# Designing a minibinder against a CoA-binding domain-containing protein

The target is a CoA-binding domain-containing protein, or one domain of it: MAFDLHTLRLAGGEAAAQWAMEQENWVIIGIDHEEDHLSLRLVRELQKLGKSVHLVCPRCARDGIKLLGLPVYEFIEDIDEQVDVISLHGDVDQWTLAPHISQRMQWYGDIKVIWPPENLVDDRWVSEMYDYGIAVAYNCRLPI

The starting design is a minibinder of 94 residues: MASREEMRRLAERIFRSFKATGDPGPPPGYTDEEVEMMLSMSEEEAEEFEEILLDLADDSDLSPEARAAYRIKVDRLIKRMRSARRYRLRKAAQ

Backbone model:
């Protein structure tokens, strides 16, 4: 049905979170090259759940730094594989990220869900993501 | 299908954007029309487009370091064009 996203939006952030957990292809943004043990655990736990995980860090990619021994992309639109879920961590600026989300949707249209940091509430940003066709798992803790 | 003239105009805009900002696309990126033009290119047209992009840098006063950085960004763009085209073809066949 053409209104599945509208129904999901009305069901709230937890419904989007459940849908995200059904998706295979994840991107993690906000992991710093200065080692974050929680970030390593997150990647490992997602991999144990069968998820394909890609990392995005503009600074790290420009500097040739690998995070967790994995290749790092500068921007989400550079990933040449399917992207279903974007998980945001740390102090990532969501409004700086928005143009890159728009570009990814413009080229691929494949992002289904974005999972922002827990307790983030920016209704304008959430509304903009839904306008792009992307659900938001707001106010939800990753169950990992 | 993109004409040679259309490909050259797009390549020139991309090169100018790189010189001004270090990014081949205009901030925040490419327009919808530019993306659709790039996605409509055949493999042969994409190869010609890549050659035009690289020739612009070779004909310029860019330093060797700037040329190397530009070449990396062109390579990424061409890979994205091919990847997104494949993705859209797969989705259309589903």
């Amino acid at each position: 049905m053409a209104f599945d996203l509208h129904t999901l939006r009305l069901a709230g952030g937890e419904a989007a979170a459940q849908w995200a957990m059904e998706q295979e292809n994840w991107v993690i943004i906000g992991i710093d090259h200065e080692e974050d043990h929680l970030s390593l655990r997150l990647v490992r736990e997602l991999q144990k759940l069968g998820k394909s995980v890609h990392l995005v860090c503009p600074r790290c990619a420009r500097d040739g730094i690998k995070l967790l021994g994995l290749p790092v992309y500068e921007f989400i639109e550079d990933i040449d594989e399917q992207v279903d879920v974007i998980s945001l961590h740390g102090d990532v600026d969501q409004w700086t990220l928005a143009p890159h989300i728009s570009q990814r949707m413009q080229w691929y249209g494949d992002i289904k869900v974005i999972w922002p940091p827990e307790n983030l509430v920016d209704d304008r940003w959430v509304s903009e993501m839904y306008d792009y066709g992307i659900a938001v798992a707001y106010n939800c803790r990753l169950p990992i | 299908m993109a004409s040679r003239e259309e490909m050259r105009r797009l390549a020139e805009r991309i090169f100018r954007s790189f010189k001004a900002t270090g990014d081949p696309g205009p901030p925040p990126g490419y327009t919808d029309e530019e993306v659709e033009m790039m996605l409509s290119m055949s493999e042969e047209e994409a190869e010609e487009f890549e050659e035009i992009l690289l020739d612009l840098a070779d004909d310029s006063d860019l330093s060797p370091e700037a040329r190397a950085a530009y070449r990396i960004k062109v390579d990424r763009l061409i890979k994205r064009m091919r990847s997104a085209r494949r993705y859209r073809l797969r989705k259309a066949a589903q």

All structures here are computed, and every gain, loss or tie is an estimate rather than a measurement.

The binder sits against the target's helical residues Gln106, Trp107 and Tyr108. Binder residues Tyr30 in a loop, Val35, Met38 and Leu39 in helix 2, and Leu77, Arg80, Met81 and Ala84 in helix 4 gather around Trp107. Binder Arg76 forms salt bridges with target Glu74 and Asp78, while binder Tyr87 lies against target Gln82, Tyr108 and Asp110.

1. Modeling suggests that with L39K, in helix 2, the binder retains about the same affinity. Like leucine, lysine packs against target Trp107, probably through its long hydrocarbon stem, and it adds a hydrogen bond to that residue's backbone. Binder Arg88, however, loses its hydrogen bonds to the backbone of target Gln106 and Trp107, which may cancel any gain. Leu39 stays.

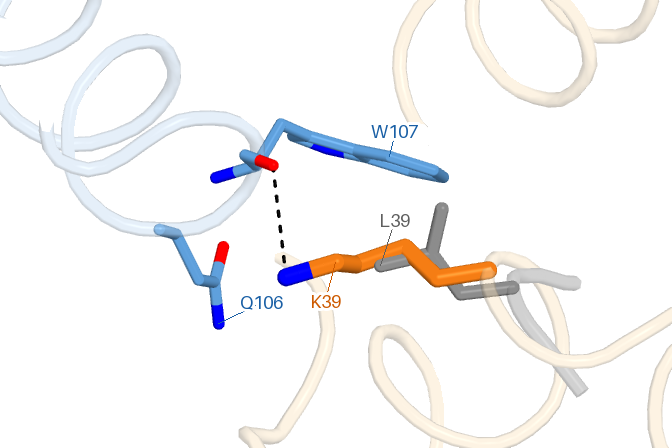
L39K beside target Gln106 and Trp107, with the old side chain gray, the new one orange and target residues blue. Here and below, any dashes link polar atoms that lie close in one sampled model; only those that persist from model to model count as bonds in the text.

2. The predicted effect of the loop change Y30V, judged against the best design so far, is neutral. Valine no longer reaches target Trp107, but the backbone hydrogen bond to target Gln106 survives, and binder Pro26 and Pro27 gain contacts. The aromatic ring seems dispensable, though the change is not kept.

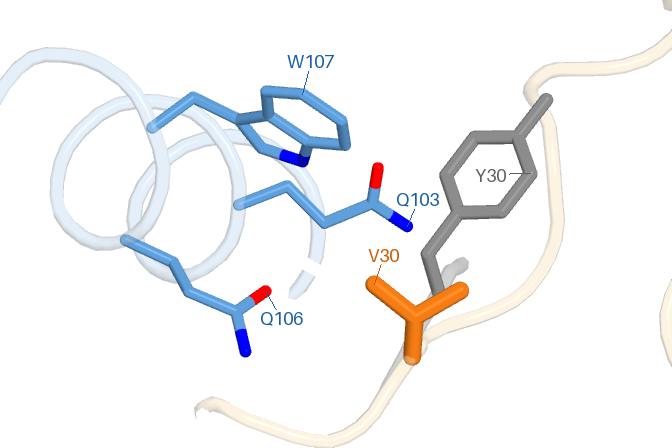
Y30V with target Gln103, Gln106 and Trp107.

3. L77K, in helix 4, is computed to reduce affinity. Leucine rests on target Trp107, whereas lysine makes no lasting contact, and binder Arg80 also leaves that ring. This position appears to need nonpolar packing, so Leu77 stays.

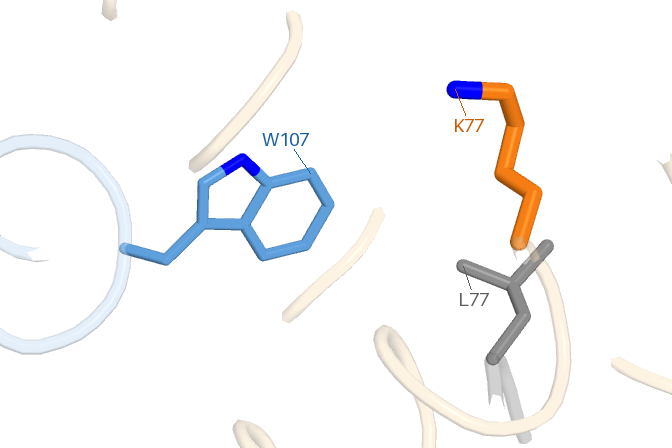
L77K near target Trp107.

4. With L39E, predicted binding gets much worse. Glutamate still touches target Trp107, but binder Arg88 again loses its backbone partners. Unlike lysine, glutamate cannot donate a replacement hydrogen bond, and its negative charge probably sits poorly by the ring and backbone carbonyls. The change is dropped.

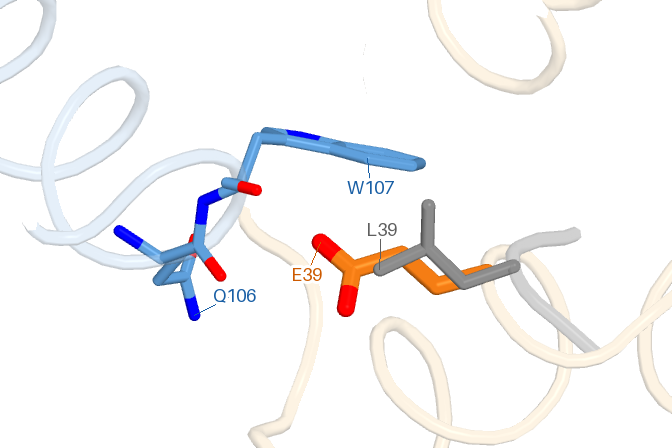
L39E with target Gln106 and Trp107.

5. The variant combining L39N and L77E is, as modeled, a much weaker binder. Asn39 still packs against target Trp107, but Glu77 only grazes it, and binder Asp32 and Arg88 lose hydrogen bonds. Replacing two leucines with polar residues plausibly spoils the ring's nonpolar surroundings, though the blame cannot be divided. Neither is kept.

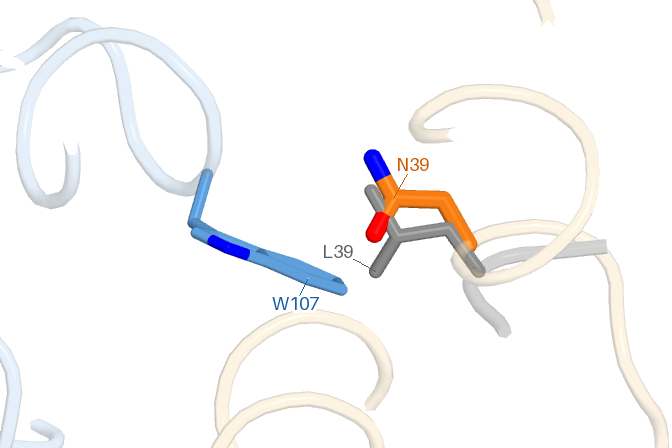
L39N beside target Trp107.

6. Modeling suggests that R80F and A84L, together in helix 4, cost a great deal of affinity. Phe80 adds target Gln103 and Tyr108 to arginine's contacts, and Leu84 touches Trp107 and Tyr108 as alanine does. Yet binder Leu77 leaves Trp107, and binder Ser83 loses its hydrogen bond to Tyr108. The added bulk may displace the helix, and both changes are discarded.

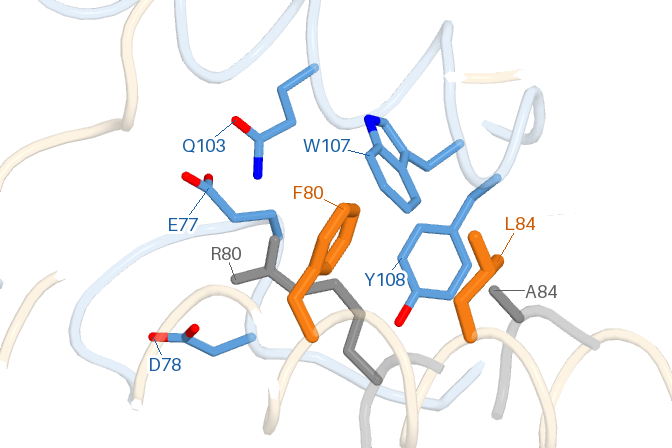
R80F and A84L among target Glu77, Asp78, Gln103, Trp107 and Tyr108.

7. The computed effect of Y30N with L39H is a reduction in binding. Asn30 keeps the backbone hydrogen bond to target Gln106 but gives up Trp107, while His39 packs on Trp107 and bonds to its backbone. Similar contacts are tolerated in the first two trials, so the cause may be the combination, or the hydrogen bonds lost by binder Asp32 and Arg88. The pair is dropped.

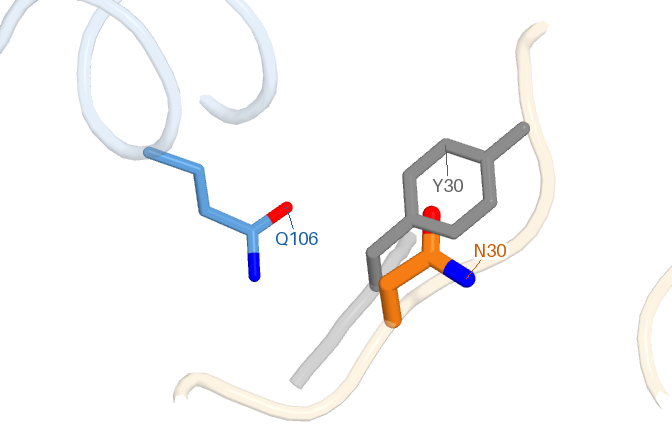
Y30N near target Gln106, with the old binder laid onto the new pose.

8. Y30F with R80F is predicted to lower affinity. Phe30 preserves both of tyrosine's contacts, whereas Phe80 trades target Trp107 for Gln103. Suspicion falls on position 80, where arginine's charge suits the nearby target Glu77 and Asp78, but no trial tests R80F alone. The starting design stands.

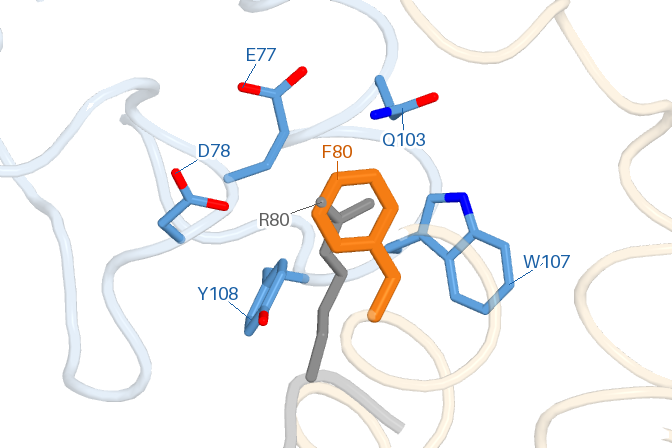
R80F with target Glu77, Asp78, Gln103, Trp107 and Tyr108.

9. When M38F is paired with L39A in helix 2, modeled binding gets much worse. Phe38 packs against target Trp107 as methionine does, but Ala39 is too short to hold contact. A gap beside the ring is a likely cause, although the rigid phenylalanine may also fit badly. Neither change is kept.

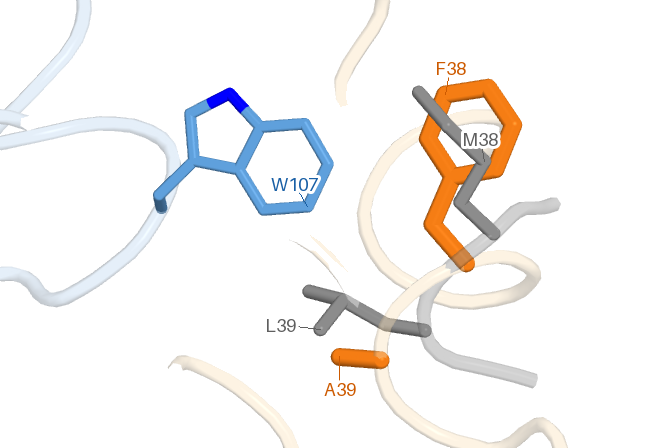
M38F and L39A beside target Trp107.

10. The G29E variant, altered in the loop, appears in the model to be a stronger binder. Glycine only brushes target Gln103, and glutamate has no persistent partner, so direct contacts do not explain the gain. Replacing a flexible glycine may settle the loop: binder Pro27 now packs against target His100. Binder Ala84 also gains a backbone hydrogen bond to target Tyr108, while Arg80 leaves Trp107. This becomes the best design so far.

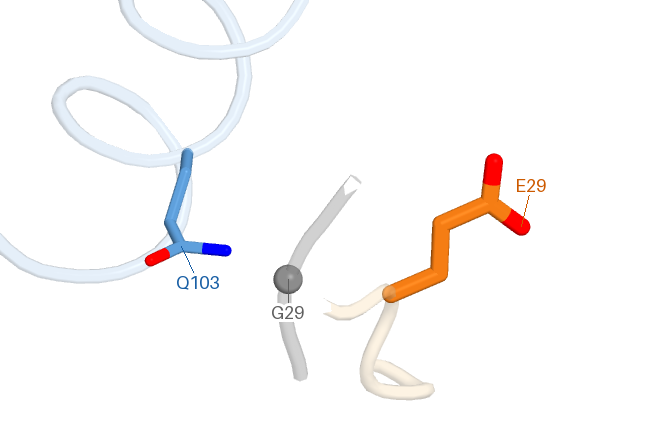
G29E near target Gln103.

11. Modeling suggests that, with V35E in helix 2, the binder loses affinity. Glutamate packs against target Gln106 and Trp107 as valine does, but hydrogen bonds from binder Pro28 to target Gln103 and from binder Asp32 to Gln106 disappear. A carboxylate is probably costly in this nonpolar spot, despite new packing by the loop's prolines. Val35 stays.

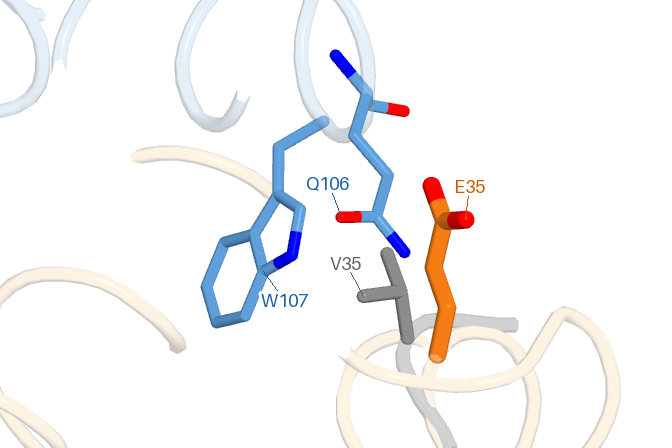
V35E against target Gln106 and Trp107.

12. The predicted effect of P28I with Y87F is an improvement. In the loop, Ile28 keeps proline's backbone hydrogen bond to target Gln103. In helix 4, Phe87 keeps tyrosine's packing against target Gln82, Tyr108 and Asp110. The unchanged contacts explain little, and neither change can be credited alone. Both are carried forward with G29E.

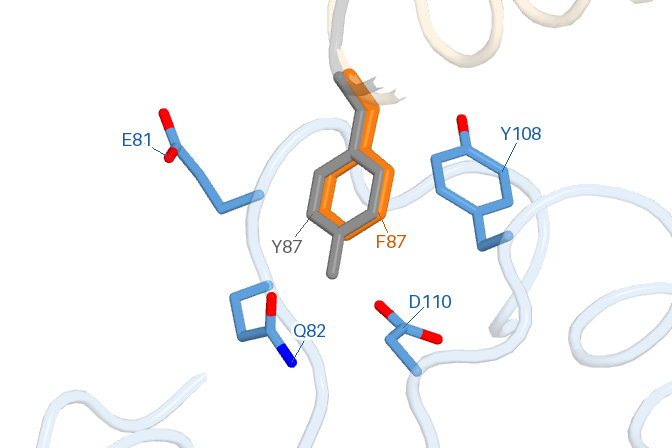
Y87F among target Glu81, Gln82, Tyr108 and Asp110.

13. E48G with F87R is computed to leave affinity about level. Position 48, in helix 3, has no sustained target contact either way. Arg87 still packs on target Tyr108, forms a salt bridge with Asp110, and hydrogen bonds to Gln82 and the backbone of Asp80 and Glu81. It also approaches the like charge of target Arg104, and binder Arg80 loses a salt bridge to target Asp78. Gains and losses may balance, and the pair is not adopted.

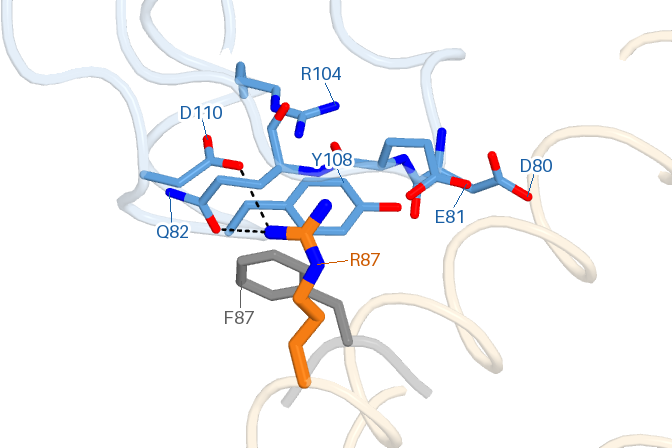
F87R with target Asp80, Glu81, Gln82, Arg104, Tyr108 and Asp110.

14. With R76Q and F87N, both in helix 4, predicted binding gets worse. Neutral Gln76 loses arginine's salt bridge to target Glu74 and its packing on Phe75. The small Asn87 touches target Tyr108 and bonds to its backbone, but no longer reaches Gln82 or Asp110. Either loss could be responsible, and both changes are discarded.

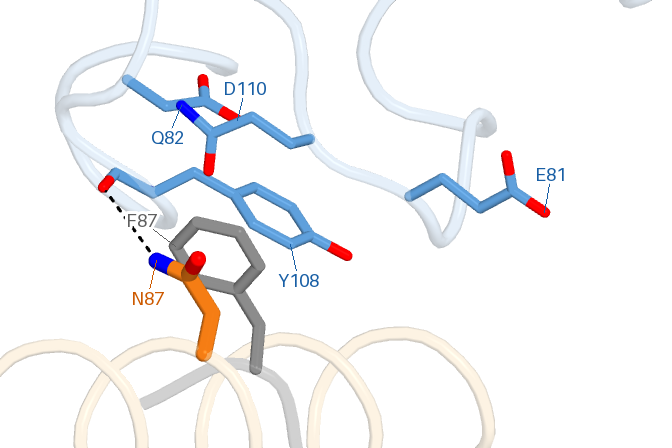
F87N with target Glu81, Gln82, Tyr108 and Asp110.

15. The T31S variant is, as modeled, much the same as a binder. Threonine and serine both just skim target Gln106 from the loop, so the methyl group seems to matter little. Binder Arg88 loses its bonds to the target backbone without evident cost. Thr31 stays.

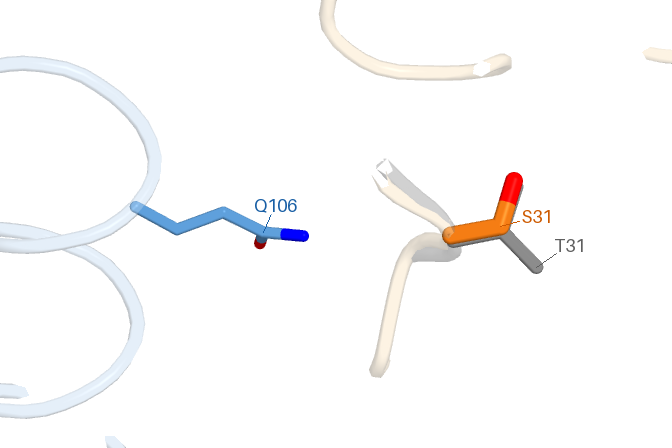
T31S near target Gln106.

16. Modeling suggests that M38Q, in helix 2, lowers affinity. Glutamine touches target Trp107 as methionine does, so the explanation probably lies in chemistry: a polar amide pays more to leave water than a thioether does. Met38 stays.

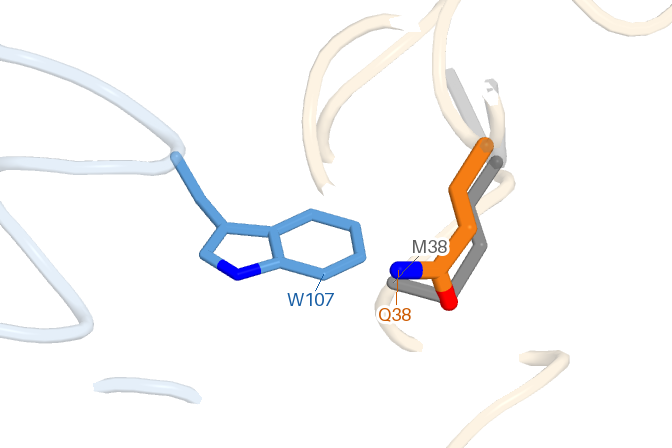
M38Q against target Trp107.

The best design overall comes from trial 12 and carries P28I, G29E and Y87F. It is predicted to bind far better than the start, with a confidently modeled interface.

Its sequence is: MASREEMRRLAERIFRSFKATGDPGPPIEYTDEEVEMMLSMSEEEAEEFEEILLDLADDSDLSPEARAAYRIKVDRLIKRMRSARRFRLRKAAQ

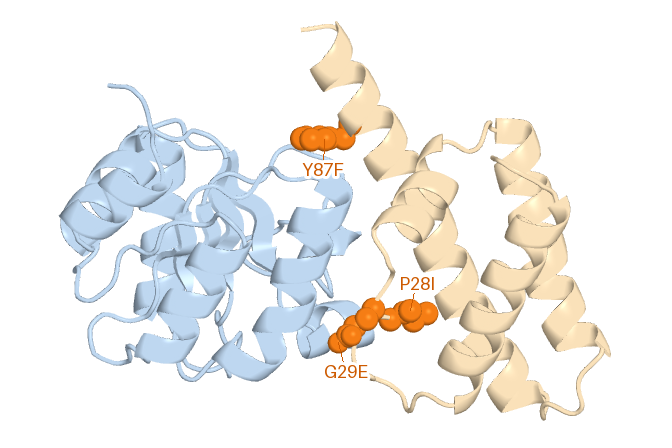
The final complex, with the target pale blue, the binder pale orange and side chains that differ from the start as orange spheres.

The predictions favor a binder that surrounds target Trp107 with nonpolar side chains: Val35, Met38, Leu39 and Leu77, accompanied by Met81 and a small Ala84. Lysine is tolerated at 39 but not at 77. Acidic residues around this ring are best avoided, as are glutamine at 38 and, tentatively, alanine at 39 or bulk at 80 and 84 together.

At the edges, the models favor keeping binder Arg76 and Arg80 opposite target Glu74 and Asp78, and a large side chain at 87 against target Tyr108. The binder's loop hydrogen bonds to target Gln103 and Gln106 through its backbone, which appears to leave some freedom of side chain at 30 and 31, and the favored version carries Ile28 and Glu29.